Engineer: The target is O-acetyl-ADP-ribose deacetylase, with this sequence: MTRRLPHDARKRGASDRLQVVLDDLTMMNVDAIVNAANETMLGGGGVDGAIHRWAGRELLEACRAVPEVRPGIRCPTGEARITPGFRLSARYVIHTVGPIWHGGQRREPELLASCYRKSLALAREYGLRSIAFPAISCGAYGFPLERAAKIAVREARAFLARDTTLERVLLVAFDDTVHSALRQAATISSSAKKGSD
The starting design is an 89-residue minibinder: QSLIPGLSGPRGRRIERALRALFAYTENADQVDNPNFKGPFSKKHIDAILEFADDPEFIEAAKKYLTPEDYEKGKKLIEFFRRLVAARQ

This is the structural model for those sequences.
Amino acid sequence: MTRRLPHDARKRGASDRLQVVLDDLTMMNVDAIVNAANETMLGGGGVDGAIHRWAGRELLEACRAVPEVRPGIRCPTGEARITPGFRLSARYVIHTVGPIWHGGQRREPELLASCYRKSLALAREYGLRSIAFPAISCGAYGFPLERAAKIAVREARAFLARDTTLERVLLVAFDDTVHSALRQAATISSSAKKGSD
Amino acid sequence: QSLIPGLSGPRGRRIERALRALFAYTENADQVDNPNFKGPFSKKHIDAILEFADDPEFIEAAKKYLTPEDYEKGKKLIEFFRRLVAARQ
Repeated sequence: MTRRLPHDARKRGASDRLQVVLDDLTMMNVDAIVNAANETMLGGGGVDGAIHRWAGRELLEACRAVPEVRPGIRCPTGEARITPGFRLSARYVIHTVGPIWHGGQRREPELLASCYRKSLALAREYGLRSIAFPAISCGAYGFPLERAAKIAVREARAFLARDTTLERVLLVAFDDTVHSALRQAATISSSAKKGSD
Repeated sequence: QSLIPGLSGPRGRRIERALRALFAYTENADQVDNPNFKGPFSKKHIDAILEFADDPEFIEAAKKYLTPEDYEKGKKLIEFFRRLVAARQ
């Protein structure tokens, strides 16, 4: 597999590999989609429910086979696991468990950042060239959308600055509100962005 | 690779997008009777769903791939979306 065109740098700089799209994550034609899972990995609502619905029952079987690291926990919060994509267009599903928001004093920002890092690390480990993320923890888990979007963009860009094998990272929004937050975070990407908060 | 069986070509893919959008919204179906509920509904997805709401292939796919409960929720959502679109005109 070869890269496309290296010629016009202003069209193909490092940020060209990160894209924000308004689309259905479960239909993305990428090497891996990321599932906002719970720690059991046995399904749930939201994007998790949709991924299981369209991947077919084999996905649940594969998730059951993931070893428990503690009773009832297959993937601790902040970690990631990988399975085949089965009936999805994606070849793989990377399951990651984002934090439930409790006000920000339980390391939720660091745990969310870990979800992106661990998922991207798995994509690299498996030689994947493309990966698509939902807005992790922004549904029922309640993570403030604007803060989560900033973390997603920051972590994806940090990875792409150090890795040349991953050709495309998509931040996929199902609705306009999430799409706008991700677009805004990607626009506010300059060196002036300093100090978390 | 992972497409809904029986739906092929560009039209089949549009029907599939509509079905998956409808499924994604079924968890909101119990809330559309609340007059204060605004919903997370995107115009793009509403338009996609309504394009095929009466299409026999869409209806058959919905019956086949949704649980009976989600199918009923889908019908309720489609009625709600029709009212939303009518009210905007």
Where does it sit?

Analyst: The site spans the target's Leu22 to Met27, Gly45 to Trp54, and loops around Arg87 and Phe174. The binder meets it mainly through helices 1 and 2. All structures and binding outcomes here are predictions, with no measurements behind them.

Engineer: What happens with glutamine 1 to methionine and leucine 19 to valine in the binder?

Analyst: Predicted binding is reduced. Leu19, in helix 1, rests against the target's Trp54, which the shorter valine hardly reaches. Residue 1 only grazes the target either way, so lost hydrophobic packing is a plausible cause.

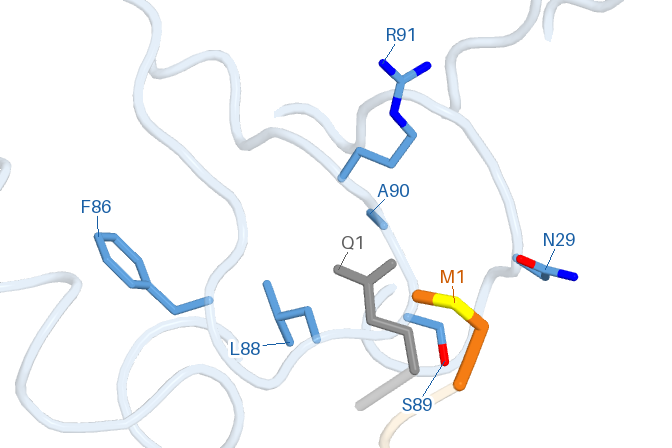
Glutamine 1 to methionine near target Phe86 and Ser89, with the old side chain gray, the new orange and target residues blue. These views use one predicted model apiece and draw its polar contacts as dashes; the discussion ignores those that don't recur across predictions.

Engineer: And serine 2 to glutamine, glutamate 16 to lysine, glutamate 27 to glycine and serine 42 to lysine?

Analyst: Predicted affinity is far lower, and the mutant cannot be placed reliably. Originally, Ser2 and Glu27 hydrogen-bond to the target backbone at Arg87 and Gly46, while Glu16 lies against target Met27. Disturbing any of these could matter.

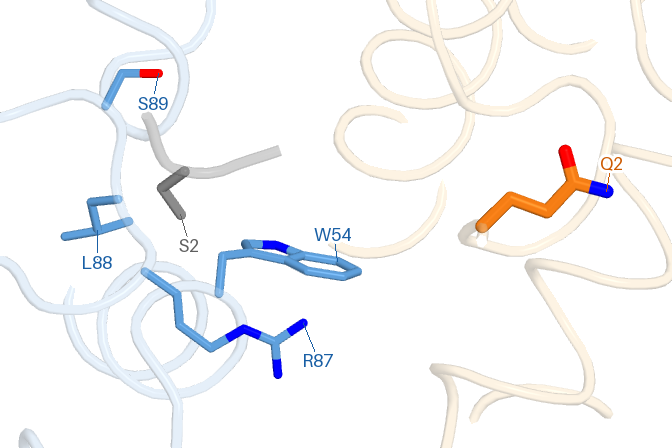
Serine 2 to glutamine, overlaid on the earlier pose, near target Arg87 and Leu88.

Engineer: What about leucine 3 to serine, isoleucine 4 to leucine, arginine 17 to glutamate and aspartate 47 to arginine?

Analyst: This mutant is predicted to bind far worse, with no dependable pose. Arg17, in helix 1, forms a salt bridge with target Asp23, so glutamate may turn attraction into repulsion.

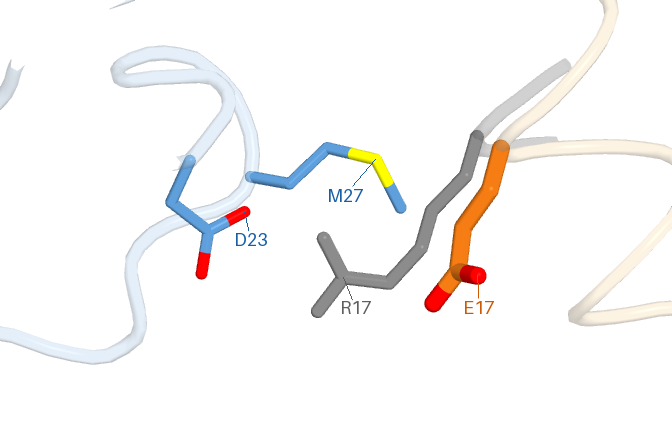
Arginine 17 to glutamate beside target Asp23 and Met27.

Engineer: How about glutamine 1 to methionine with histidine 45 to phenylalanine?

Analyst: Predicted binding is improved, making this the current lead. In helix 2, Phe45 gives up histidine's hydrogen bond to the backbone of target Phe174, but still touches that residue and also reaches target Asp23 and Asp24. Since Met1 hardly meets the target, broader packing seems the likelier explanation.

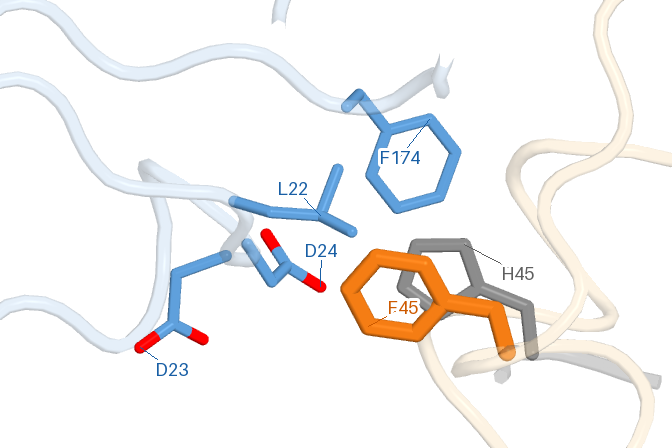
Histidine 45 to phenylalanine among target Asp23, Asp24 and Phe174.

Engineer: In helix 1, what of arginine 13 to isoleucine, arginine 17 to serine, alanine 21 to leucine and alanine 24 to asparagine?

Analyst: Predicted affinity is much lower than the current lead's. Leu21 adds packing and Asn24 hydrogen-bonds to target Asp24 and Arg53, but the salt bridge to target Asp23 disappears, as does packing by the binder's Glu16 and Leu19. Those losses apparently outweigh the gains.

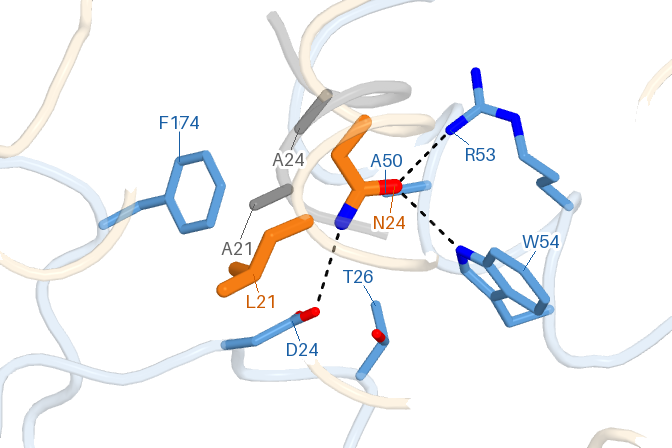
Alanine 24 to asparagine and alanine 21 to leucine near target Asp24, Arg53 and Phe174.

Engineer: And alanine 24 to phenylalanine with lysine 43 to threonine?

Analyst: The pair is predicted to bind worse. Phe24 extends to target Gly46 and Ala50, and Thr43 makes a backbone hydrogen bond with target Asp176. However, the binder's Leu19 loses its packing against target Trp54, perhaps offsetting both.

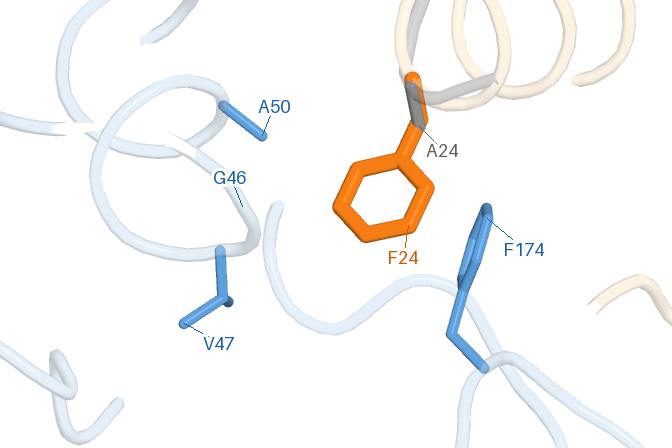
Alanine 24 to phenylalanine beside target Gly46, Ala50 and Phe174.

Engineer: What comes of glutamate 16 to isoleucine, arginine 20 to serine, phenylalanine 23 to tryptophan and lysine 44 to arginine?

Analyst: Predicted binding is essentially unchanged, so the current lead stays. Ile16 and Ser20 still cover target Met27, Trp23 keeps target Arg53 and Trp54 but loses Ala50, and Arg44 preserves the hydrogen bond to target Leu22. The replacements seem to do much the same jobs.

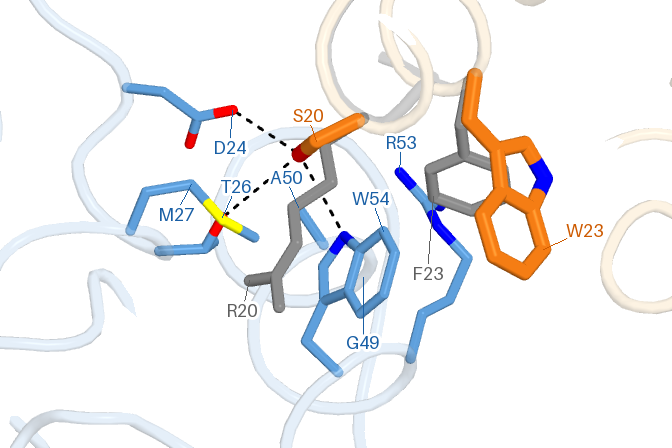
Arginine 20 to serine and phenylalanine 23 to tryptophan near target Thr26, Arg53 and Trp54.

Engineer: How about leucine 3 to serine with phenylalanine 45 to histidine?

Analyst: Predicted binding is sharply reduced. Leu3, in the opening loop, nestles against target Trp54 and Arg87, whereas serine makes no lasting contact. His45 keeps target Phe174 but not Asp23 or Asp24. Both losses may contribute.

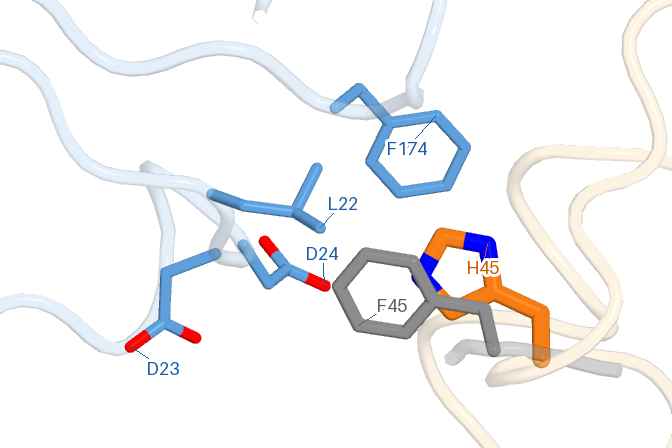
Phenylalanine 45 to histidine among target Asp23, Asp24 and Phe174.

Engineer: And glutamate 27 to aspartate with phenylalanine 45 to tyrosine?

Analyst: That gives far lower predicted affinity. Asp27, in helix 1, loses the hydrogen bond to the backbone of target Gly46, probably because it is shorter. Tyr45 gains hydrogen bonds to target Asp23 and Asp24, which may not repay the cost of burying a hydroxyl.

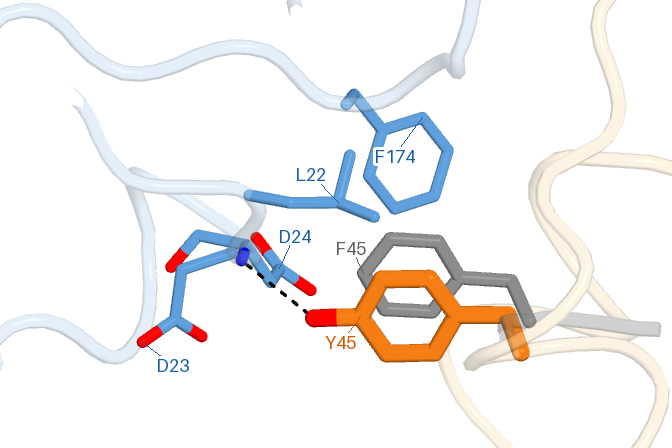
Phenylalanine 45 to tyrosine among target Asp23, Asp24 and Phe174.

Engineer: What about phenylalanine 37 to tyrosine, lysine 38 to proline, lysine 44 to glutamate and phenylalanine 45 to histidine?

Analyst: It is predicted to bind much worse, and its placement is uncertain. In the current lead, loop residues 37 and 38 make no stable contact, while Lys44 holds target Leu22. Glutamate may suit this acidic neighborhood poorly, and histidine may again shrink the packing at 45.

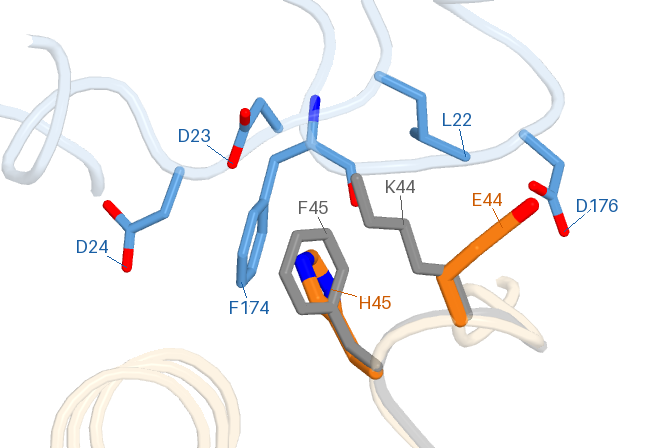
Phenylalanine 45 to histidine and lysine 44 to glutamate, overlaid on the earlier pose, near target Leu22, Asp23 and Phe174.

Engineer: And tyrosine 25 to glutamate with phenylalanine 45 to tyrosine?

Analyst: Predicted binding is greatly reduced, and no trustworthy pose emerges. The current lead's Tyr25, in helix 1, and Phe45 both press against target Phe174. That hydrophobic ring presumably favors them over more polar neighbors.

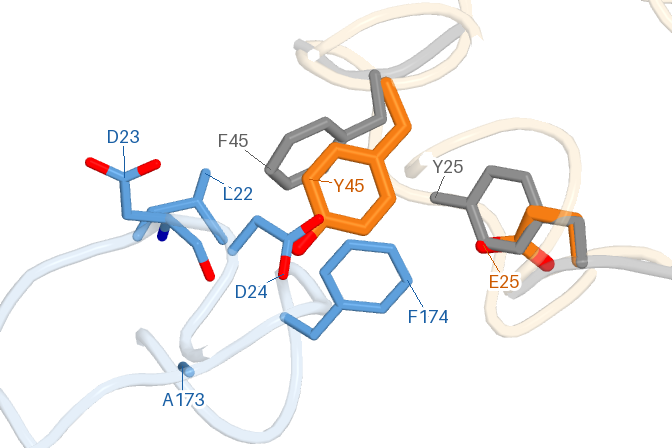
Phenylalanine 45 to tyrosine and tyrosine 25 to glutamate, overlaid on the earlier pose, near target Asp23 and Phe174.

Engineer: What of alanine 24 to arginine, glutamate 27 to glutamine, phenylalanine 41 to tyrosine and serine 42 to aspartate?

Analyst: Predicted affinity is far lower. Gln27 loses the hydrogen bond to target Gly46, and Asp42, in a loop, brings negative charge close to target Asp176. Both plausibly hurt, despite Arg24's added contact with target Val47.

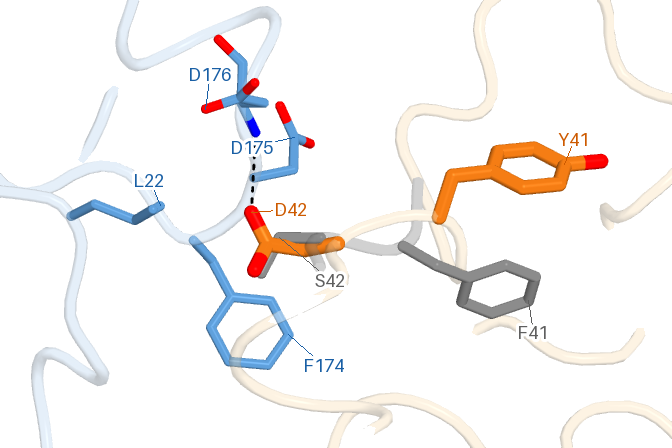
Serine 42 to aspartate and phenylalanine 41 to tyrosine near target Asp175 and Asp176.

Engineer: How about phenylalanine 23 to tyrosine, alanine 24 to histidine, glutamate 60 to lysine and glutamine 89 to arginine?

Analyst: This mutant is predicted to bind worse. His24 picks up target Ala50, but Tyr23 retains only target Arg53, and both it and Leu19 come off target Trp54, a possible cause. Binder positions 60 and 89 stay outside the interface.

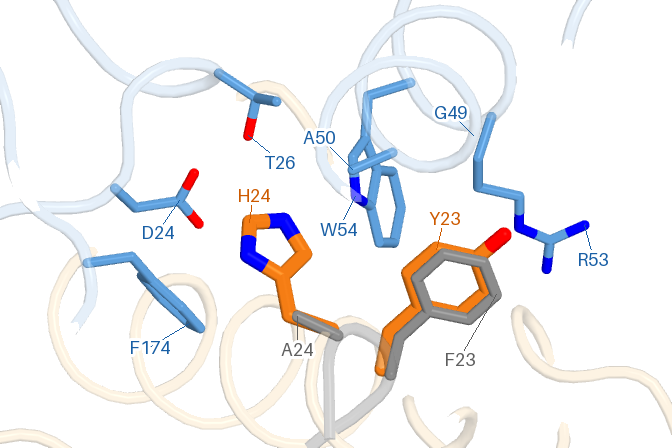
Phenylalanine 23 to tyrosine and alanine 24 to histidine near target Ala50, Arg53 and Trp54.

Engineer: And leucine 3 to serine with proline 40 to tyrosine, both in loops?

Analyst: Predicted binding is reduced. Serine again forfeits leucine's contacts with target Trp54 and Arg87. Tyr40 settles against target Asp175, which proline only brushes, but apparently does not compensate.

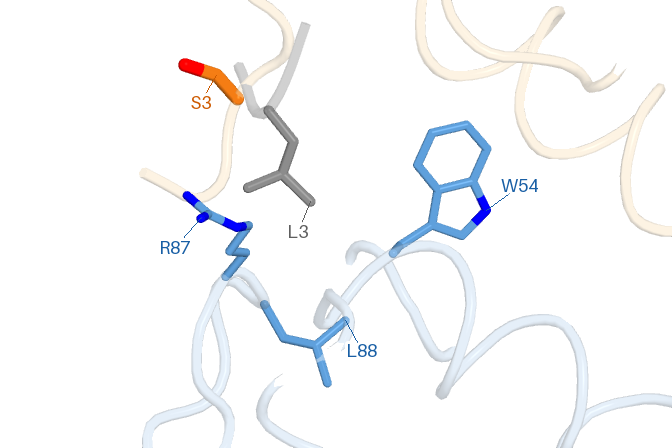
Leucine 3 to serine near target Trp54, Arg87 and Leu88.

Engineer: What about arginine 20 to lysine, phenylalanine 23 to tyrosine, alanine 24 to phenylalanine and aspartate 70 to glutamate?

Analyst: Predicted affinity is higher, and this becomes the current lead. Glu70, in helix 4, forms a salt bridge with target Arg53 that the shorter aspartate lacks. Lys20 keeps its packing but stops hydrogen-bonding to target Thr26, Tyr23 preserves phenylalanine's contacts, and Phe24 adds target Gly46. Tyr23 and Phe24 each appear in poorer mutants too, so the bridge is an attractive explanation, though no mutant isolates it.

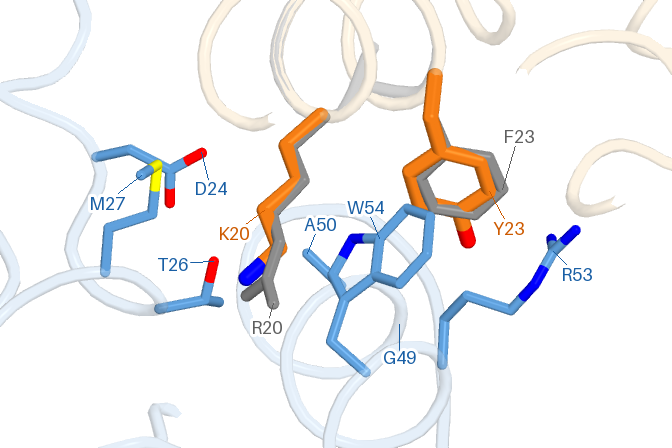
Arginine 20 to lysine and phenylalanine 23 to tyrosine near target Met27, Arg53 and Trp54.

Engineer: And leucine 3 to asparagine, tyrosine 23 to tryptophan, tyrosine 25 to tryptophan and phenylalanine 45 to leucine?

Analyst: Against the current lead, predicted binding is strongly reduced. The tryptophans keep the tyrosines' partners, and Asn3 hydrogen-bonds to target Arg87. But Leu45 loses target Asp23, and Glu27 loses its bond to target Gly46, which may explain part of the drop.

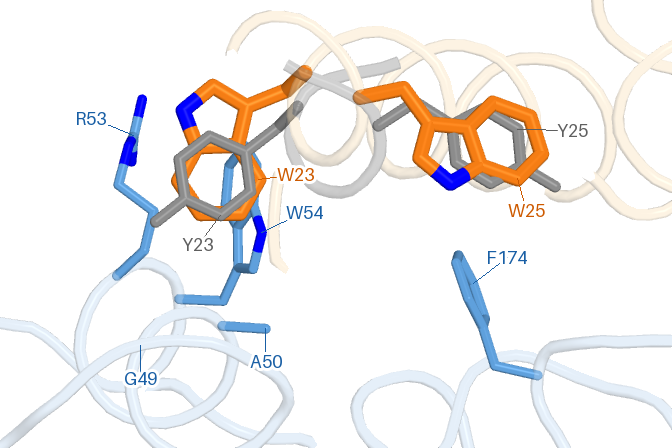
Tyrosine 23 to tryptophan and tyrosine 25 to tryptophan near target Arg53, Trp54 and Phe174.

Engineer: What happens with lysine 20 to histidine, phenylalanine 24 to serine, phenylalanine 45 to leucine and glutamate 70 to serine?

Analyst: The mutant is predicted to bind far worse, without a reliable pose. It removes aromatic rings facing target Phe174 and the charge that pairs with target Arg53, and alters a contact with target Met27 and Trp54. These effects cannot be separated.

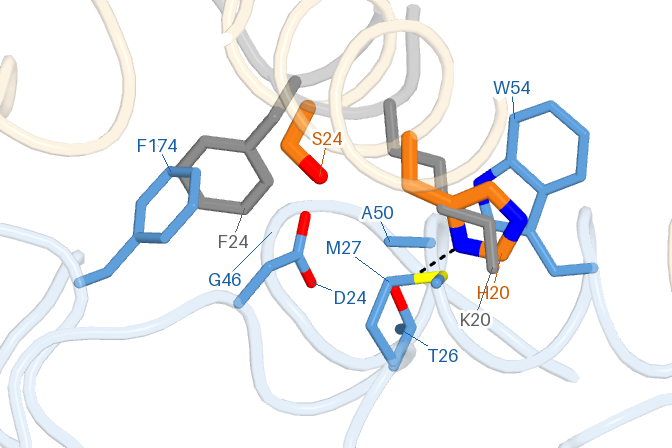
Lysine 20 to histidine and phenylalanine 24 to serine near target Met27, Trp54 and Phe174.

Engineer: Which design comes out best overall?

Analyst: The one carrying Met1, Lys20, Tyr23, Phe24, Phe45 and Glu70. It is predicted to bind far better than the start, with a confidently modelled interface: MSLIPGLSGPRGRRIERALKALYFYTENADQVDNPNFKGPFSKKFIDAILEFADDPEFIEAAKKYLTPEEYEKGKKLIEFFRRLVAARQ

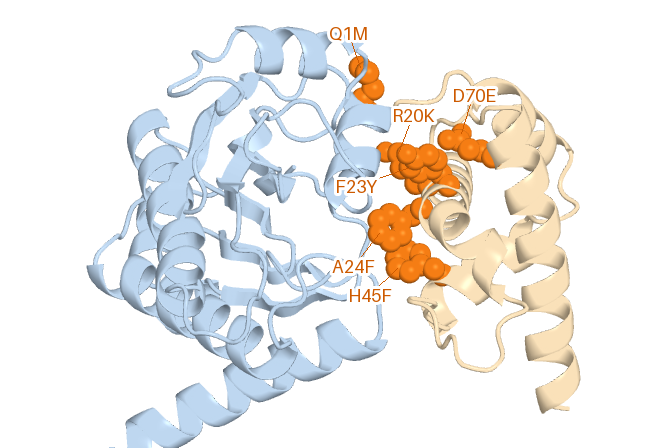
The final complex, with the target pale blue, the binder pale orange and side chains that differ from the start as orange spheres.

Engineer: So what does this target want from a binder?

Analyst: The predictions favor aromatic rings around target Phe174, especially phenylalanine at binder position 45, alongside Tyr25 and, in the best design, Phe24. They also favor covering target Met27 and Trp54 with helix 1, using leucine at 19 and an aromatic ring at 23, while 16 and 20 tolerate some variety. Leucine at 3 suits the patch by target Arg87.

The favored polar pairings are binder Arg17 with target Asp23, Glu70 with target Arg53, Glu27 with the target backbone at Gly46, and lysine or arginine at 44 with the backbone at Leu22.

Because mutations come in groups, individual effects remain inferences. Still, the predictions argue against acidic residues at binder positions 17, 25, 42 and 44, serine at 3, valine at 19, and replacing Glu27 or Phe45, even with close chemical relatives.